Substitutions in a minibinder against a bacterial rubredoxin-like domain-containing protein

Target sequence: MAFYRCLICGEIYMGSKGPTNCPFCGAGDKYLISAEKWADENITMGELSDISRKNLKKALQLEVNNAPFYRNAMMNTKNIELQGIFKYLSKVEAEHASTLKKILRCEPPAPESGKEAAFSDDIENLKAAHKREKEAVAFYRQAAKEATEERVRKVFTALSEIESDHVALEADGLK

Starting minibinder: GLREILKQFRDPEDLRRGRSYVRQIERILRDGDLNDPRDDREARRLLRRFYDLAAIVRRKNAQ

Structure prediction before any mutation:
């Protein structure tokens, strides 16, 4: 039994070997290290720049909107495979929100009006998810470039990679 | 591994807390089922608290 800890979300994974992705936030295996070697980068990061604070607040709002959207899509679908996918995405988006609020040291905002609502139709939900996730990828990539703080750059880079995986998952579901 | 980390603990209160975390973790790993989400979640919570405490101890020892 070995203990790993995610550099992005801080969750512990227990197993005989490291997973291919963090099962909590979706970050790639390059972000999973021995739990003994892990240190809380939020403590050593220093003050946030104005641009990173703005980008983190926008990111947090997006994640807070998306988690309940995916939960509602999960509750609406009769397709067992999509139910599992939407449940996973809802949990992952909630973990991203938890990560971002800890960096900001803030209380999370409420979802924006209407952004948490889902369609009754699976195809409409997959299309909406795909659009949101593609926009998120572009935003997170740019936010990573604008970050002067190594911790913030790492988080936005990982989030862009995670959301790219979601785009592929949603595209496959539309086939 | 966990017991070896405890050897770094020097402050009696830190050691008491650290031993408590390790005993609870070992109980879940021995008697529980990590395929059960409740046992998995509790073990992970205790491990986070233990490693966070261990990081504090290492910083104290470096001063």
């Amino acid at each position: 039994m070995a203990f790993y800890r995610c550099l992005i979300c801080g969750e512990i994974y227990m197993g005989s070997k490291g997973p291919t992705n963090c099962p909590f936030c979706g970050a790639g295996d390059k972000y999973l290290i021995s739990a003994e070697k892990w240190a809380d980068e939020n403590i050593t990061m220093g003050e946030l720049s104005d641009i990173s604070r703005k980008n983190l607040k926008k990111a947090l709002q997006l994640e807070v909107n998306n988690a309940p959207f995916y939960r509602n899509a999960m509750m609406n679908t009769k397709n067992i495979e999509l139910q599992g996918i939407f449940k996973y995405l809802s949990k992952v988006e909630a973990e991203h929100a938890s990560t971002l609020k800890k960096i900001l040291r803030c209380e999370p905002p409420a979802p924006e009006s209407g952004k948490e609502a889902a369609f009754s139709d699976d195809i409409e939900n997959l299309k909406a998810a795909h659009k949101r996730e593609k926009e998120a990828v572009a935003f997170y990539r740019q936010a990573a470039k604008e970050a002067t703080e190594e911790r913030v750059r790492k988080v936005f880079t990982a989030l862009s990679e995670i959301e790219s995986d979601h785009v592929a998952l949603e595209a496959d579901g539309l086939k | 591994g966990l017991r070896e980390i405890l050897k770094q603990f020097r402050d009696p209160e830190d050691l008491r807390r650290g031993r408590s975390y390790v005993r609870q973790i070992e109980r879940i790993l021995r008697d529980g089922d990590l395929n059960d989400p409740r046992d998995d979640r509790e073990a992970r919570r205790l491990l986070r608290r233990f490693y966070d405490l261990a990081a504090i101890v290492r910083r104290k020892n470096a001063q």

All structures and changes in binding described here were predicted by computation, and none was confirmed by measurement.

1. Leu29 to Asp, in the binder's second helix, was predicted to bind worse than the starting design, which served as the first reference. The leucine had only grazed target Phe3, yet with aspartate the binder could not be placed reliably. A charge may have been unwelcome beside that nonpolar ring.

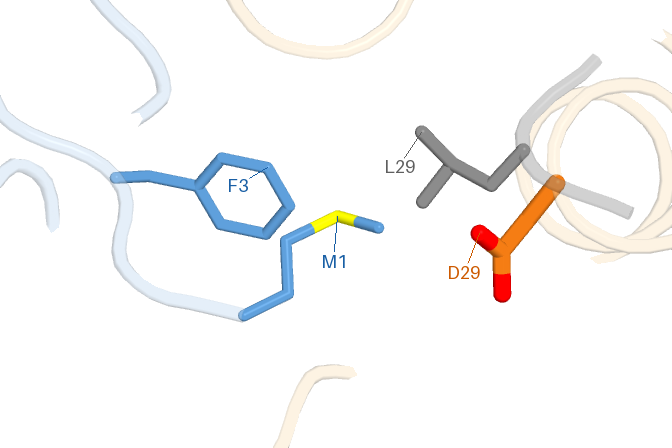
Leu29 to Asp near target Met1 and Phe3, with the old side chain gray, the new one orange and target residues blue. Throughout, dashed lines are the polar contacts of just the one model drawn; the text counts only contacts that most of the models share.

2. Leu47 to Arg with Arg58 to Lys, both in the third helix, was strongly disfavored by the calculation. Leu47 had rested against target Phe3, Ile12 and Met14, while Arg58 had hydrogen-bonded to the backbone of target Glu36. No dependable complex emerged. Charge on that hydrophobic patch was a plausible cause, though the lysine may have contributed.

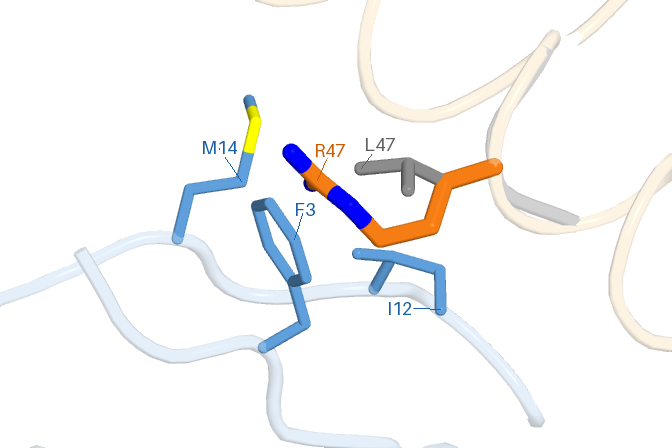
Leu47 to Arg, laid onto the earlier design's pose, with target Phe3, Ile12 and Met14.

3. Arg44 to Val with Leu47 to Trp was predicted to bind far worse. Binder Arg44 had formed a salt bridge with target Glu11 and lain along Ile12, Met14 and Phe24. Valine lacked its charge and reach, and tryptophan may have crowded the leucine's site, but the variant's position was too uncertain to tell.

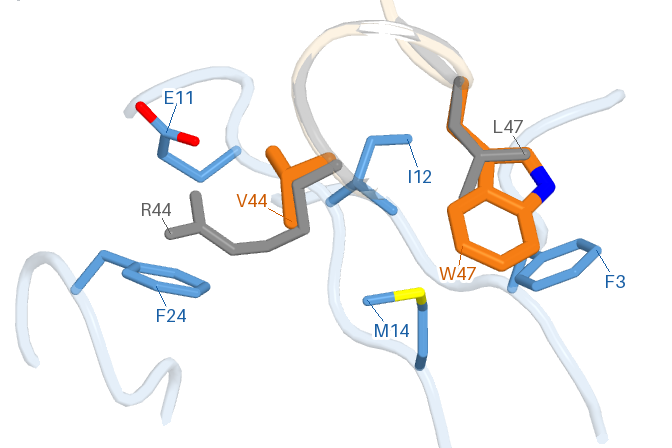
Leu47 to Trp and Arg44 to Val, laid onto the earlier design's pose, with target Phe3, Glu11, Ile12, Met14 and Phe24.

4. Gly1 to Gln with Asp40 to Asn was favored by the calculation and became the reference. The glutamine brought the binder's previously unengaged N-terminus into faint contact with target Met1. Asn40, in the third helix, brushed target Met14 just as aspartate had. These small contacts did not explain the gain.

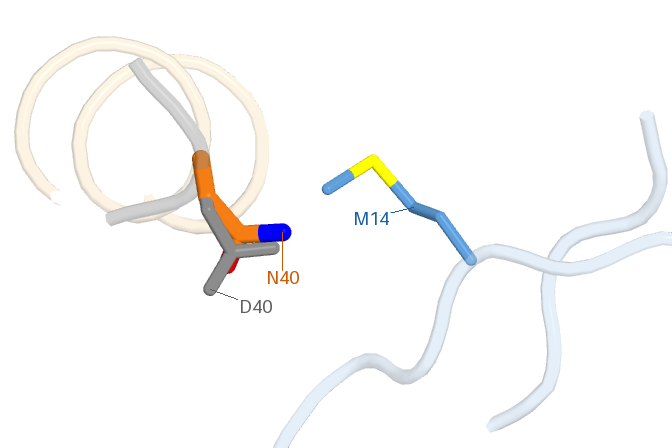
Asp40 to Asn beside target Met14.

5. Leu47 to Glu was predicted to bind far worse than the new reference. The leucine's contacts with target Phe3, Ile12 and Met14 gave way to an unresolved binding mode. Burying a carboxylate among those side chains would have cost it its water without offering a charged partner, a likely reason for the loss.

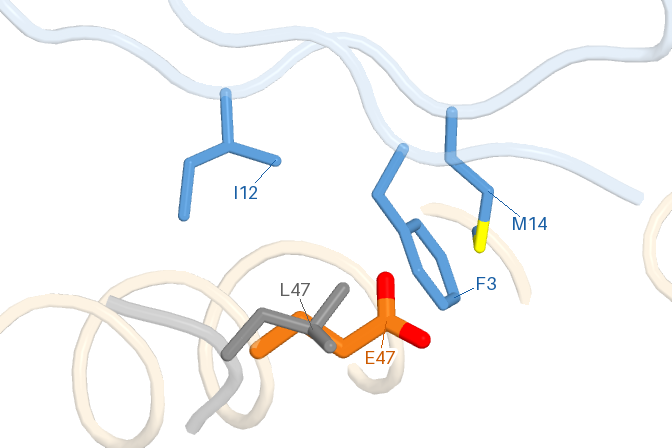
Leu47 to Glu with target Phe3, Ile12 and Met14.

6. The calculation strongly disfavored Arg44 to Tyr with Asp52 to Ala. These third-helix residues had made salt bridges to target Glu11 and Arg5, respectively, and neither replacement could do so. The complex became uncertain, and the cost could not be divided between the substitutions.

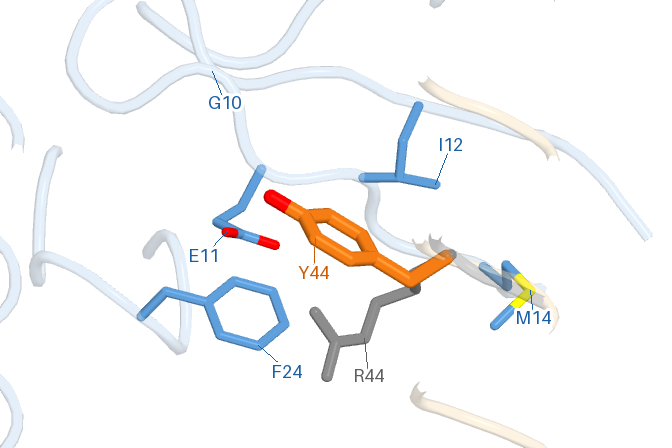
Arg44 to Tyr, laid onto the earlier design's pose, with target Gly10, Glu11, Ile12, Met14 and Phe24.

7. Arg44 to Lys was predicted to bind far worse. Although the charge was preserved, the binder found no trustworthy placement. This suggested that arginine's longer reach and flat guanidinium group mattered for pairing with target Glu11 while also covering Ile12, Met14 and Phe24.

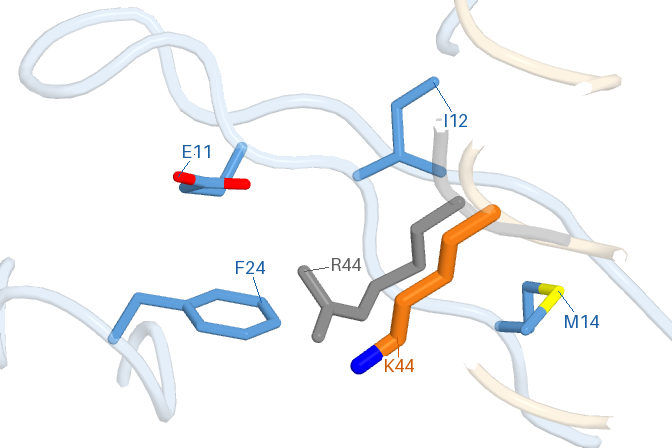
Arg44 to Lys with target Glu11, Ile12, Met14 and Phe24.

8. Ala43 to Leu with Tyr51 to Phe, both in the third helix, was disfavored by the calculation. Phe51 kept the tyrosine's contacts with target Phe3, Ala35 and Glu36 and added Ile12, but Leu43 met target Met14 more lightly than alanine had. Binder Leu34 and Arg44 both lost Met14, and Arg44 also lost Ile12, despite new contacts from binder Leu29 and Arg58. The bulkier leucine may have shifted the binder.

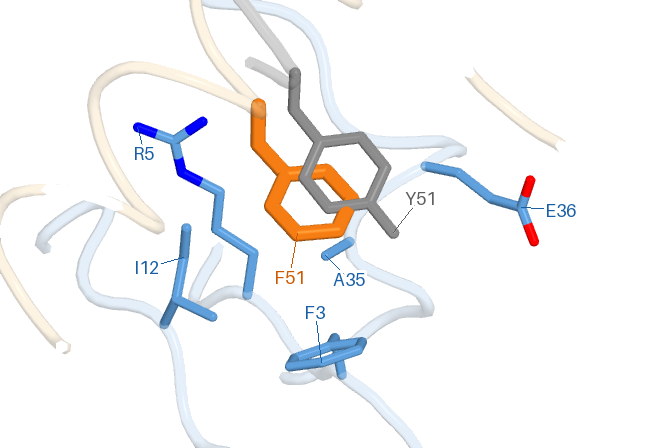
Tyr51 to Phe with target Phe3, Arg5, Ile12, Ala35 and Glu36.

9. Leu29 to Phe with Tyr51 to Phe was predicted to bind better, and both were carried forward in the reference. Where leucine had just reached target Phe3, Phe29 lay against Met1, Phe3 and Met14. Binder Phe51 held the tyrosine's contacts without its hydroxyl. Fuller coverage of the hydrophobic surface was a reasonable explanation, although neither substitution was tested alone.

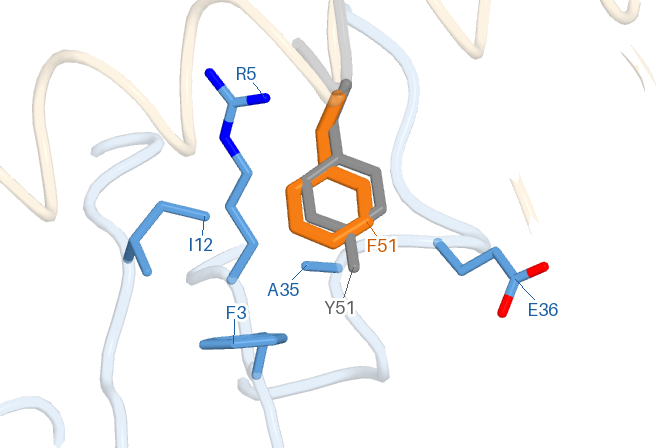
Tyr51 to Phe with target Phe3, Arg5, Ile12, Ala35 and Glu36.

10. Ile5 to Thr with Leu47 to Gln was heavily disfavored by the calculation. Ile5, in the binder's first helix, had leaned on target Glu36, and Leu47 on Phe3, Ile12 and Met14. No reliable arrangement remained. Given the glutamate result, even a neutral polar group may have suited position 47 poorly.

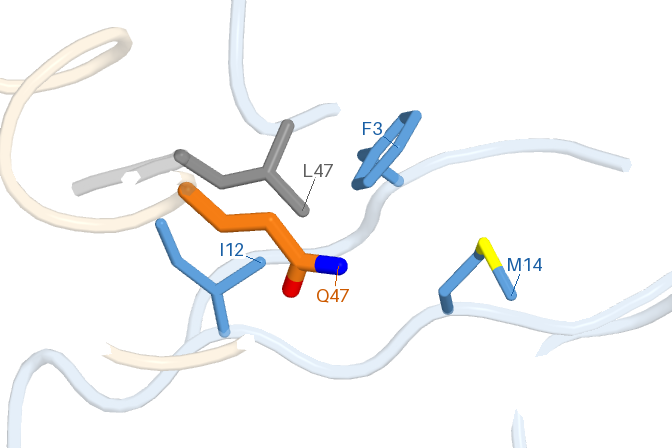
Leu47 to Gln with target Phe3, Ile12 and Met14.

11. Leu34 to Phe with Leu47 to Phe was predicted to bind much worse. Leu34, in a binder loop, had touched target Met1 and Met14, sharing the latter with Leu47. Both replacements were hydrophobic, yet the binder's placement became doubtful, hinting that a rigid ring was the wrong shape at one or both sites.

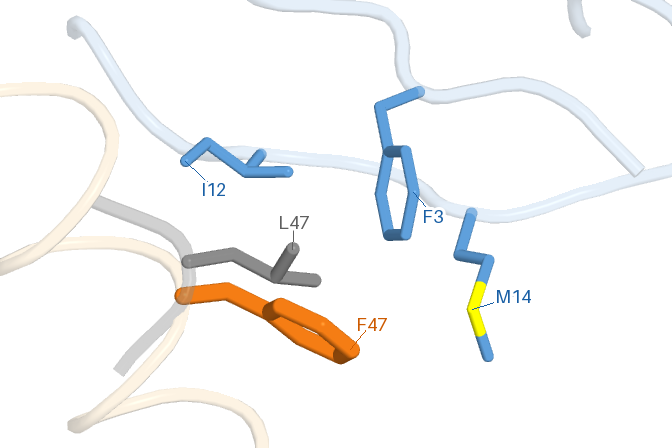
Leu47 to Phe with target Phe3, Ile12 and Met14.

12. The calculation strongly disfavored Ile5 to Asn with Arg48 to Tyr. Ile5 had contacted target Glu36, while Arg48, in the third helix, had lain against target Arg5 and Ile12 and formed a salt bridge with Glu11. The variant gave no credible complex. Losing that charge pair could have contributed, as could a polar residue in the first helix.

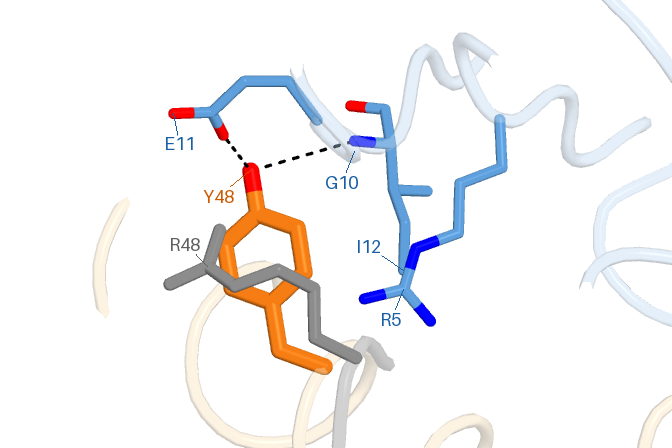
Arg48 to Tyr with target Arg5, Gly10, Glu11 and Ile12.

13. Ile5 to Thr with Arg44 to Glu was predicted to bind far worse. The contacts of Ile5 with target Glu36 and of Arg44 with target Glu11 and its hydrophobic neighbors could no longer be assigned. Glutamate would be expected to repel Glu11, though the lysine variant suggested that simply losing arginine was costly.

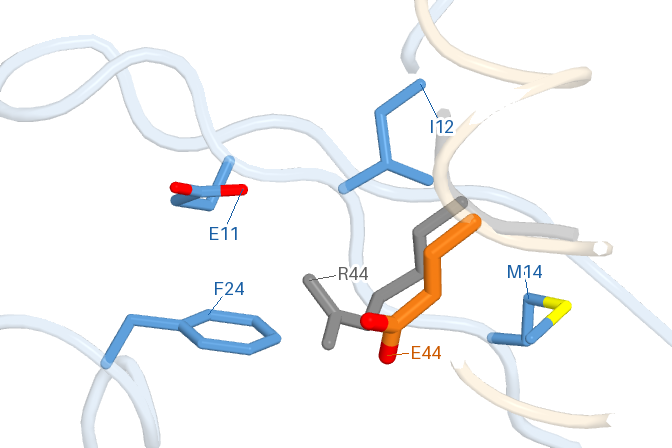
Arg44 to Glu with target Glu11, Ile12, Met14 and Phe24.

14. Leu2 to Tyr with Phe29 to Tyr was strongly disfavored by the calculation. Leu2, in the first helix, had touched target Phe3, which Phe29 also covered along with Met1 and Met14. The binding mode was left undefined. Extra bulk or poorly accommodated hydroxyls may have disturbed this nonpolar cluster.

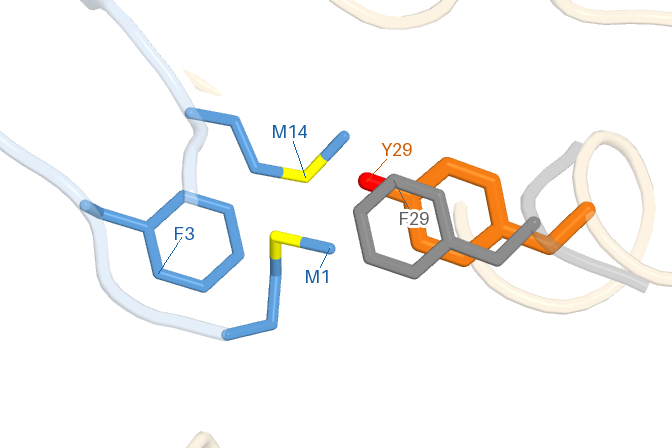
Phe29 to Tyr with target Met1, Phe3 and Met14.

15. Phe29 to Trp was predicted to bind worse. The tryptophan retained contact with target Met1 and Phe3 but lost Met14. The larger ring apparently fitted less well, so added hydrophobic area alone did not seem to be enough.

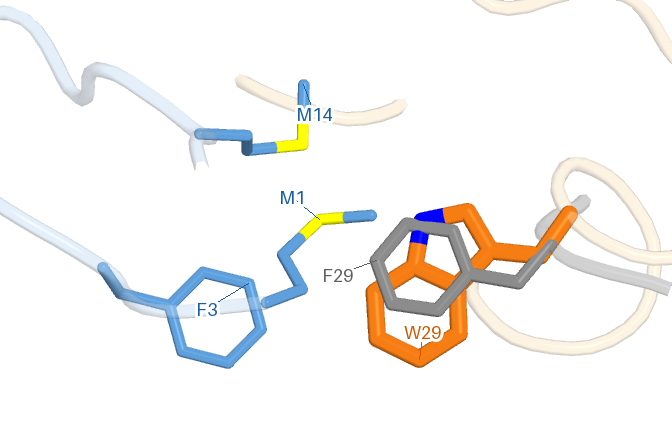
Phe29 to Trp with target Met1, Phe3 and Met14.

16. The calculation favored Ala54 to Tyr, in the third helix, and this variant became the reference. Alanine had made no lasting contact, whereas tyrosine reached target Glu36. Binder Ala55 now met target Ala39, and Arg58 gained contact with target Lys37 and a hydrogen bond to the Trp38 backbone. Binder Ile5 lost Glu36 and Arg48 lost Ile12, but better seating of the helix's far end seemed to outweigh that.

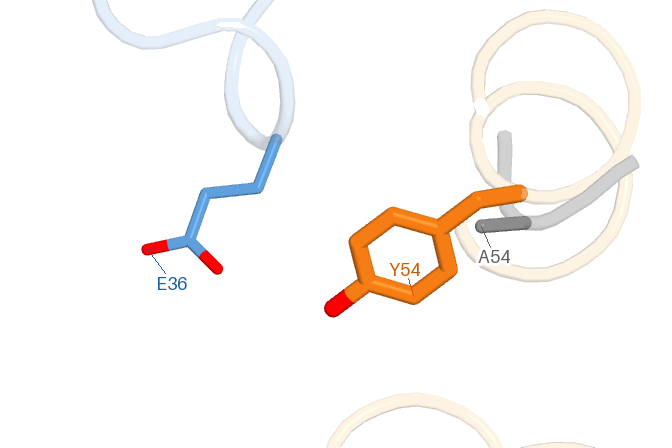
Ala54 to Tyr beside target Glu36.

17. Phe29 to Ser with Arg48 to Gly was predicted to bind worse. Serine kept none of the ring's contacts with target Met1, Phe3 and Met14. Glycine gave up the salt bridge to target Glu11 and only skimmed Arg5 and Ile12. Binder Leu34 also left both target methionines, so lost packing and lost charge pairing may each have mattered.

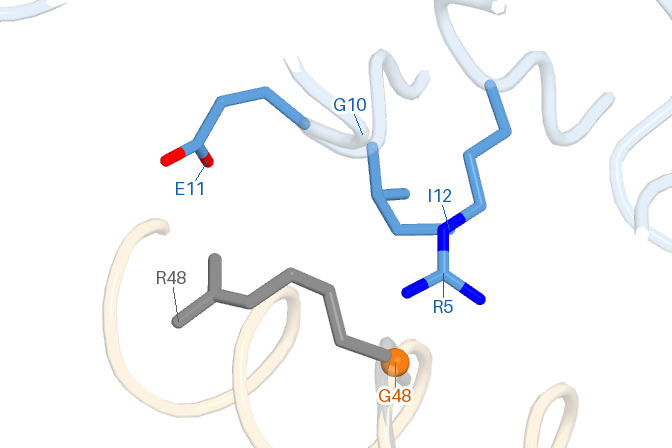
Arg48 to Gly with target Arg5, Gly10, Glu11 and Ile12.

18. Gln8 to Glu, in the first helix, was predicted to bind about as well as the reference and was not kept. Neither side chain engaged the target steadily, which fitted the indifference to the added charge.

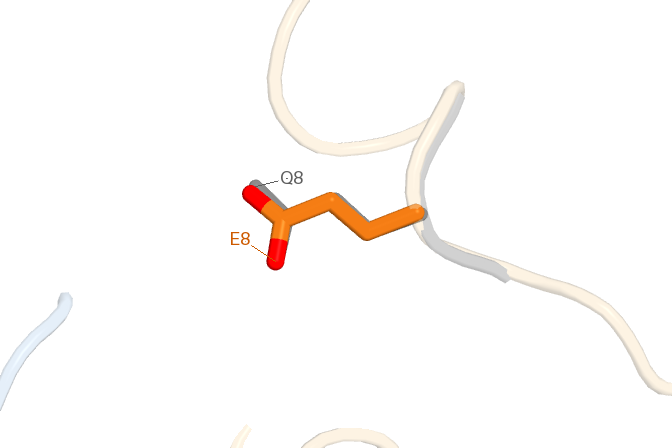
Gln8 to Glu, with no target residue close enough to be drawn.

The best design overall was variant 16, carrying Gly1 to Gln, Leu29 to Phe, Asp40 to Asn, Tyr51 to Phe and Ala54 to Tyr. It was predicted to bind far better than the start, with a confidently modelled interface.

Final sequence: QLREILKQFRDPEDLRRGRSYVRQIERIFRDGDLNDPRDNREARRLLRRFFDLYAIVRRKNAQ

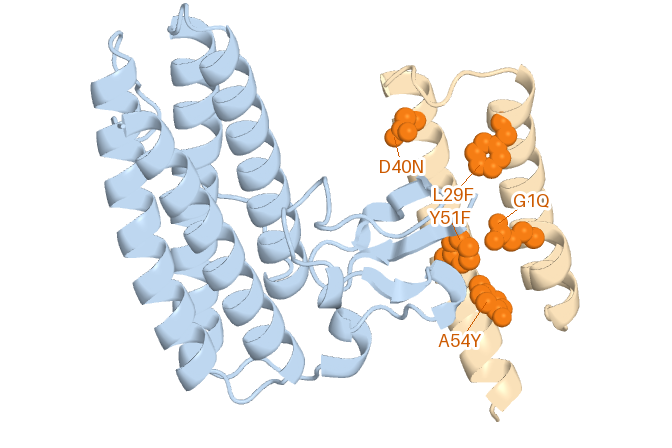
The whole final complex, with the target pale blue, the binder pale orange and side chains that differ from the start as orange spheres.

For this target, the predictions favored well-fitted nonpolar side chains over its Met1, Phe3, Ile12 and Met14: leucine at binder position 47 and phenylalanine at 29, supported by Leu2, Leu34, a small Ala43 and an aromatic ring at 51. Beside that patch, they favored arginine at binder position 44 facing target Glu11, where even lysine fell far short. The best design also kept binder Arg48 paired with Glu11 and Asp52 with target Arg5, though these were only changed alongside other residues. Along target Glu36 to Ala39, tyrosine at binder position 54 was favored, accompanied by hydrogen bonds from Arg58 to the target backbone. The changes to avoid were negative charge at binder position 29 or 47, tryptophan at 29 and any tested replacement of Arg44. Paired substitutions also argued, less directly, against other polar or bulky residues at 47 and extra bulk at 43.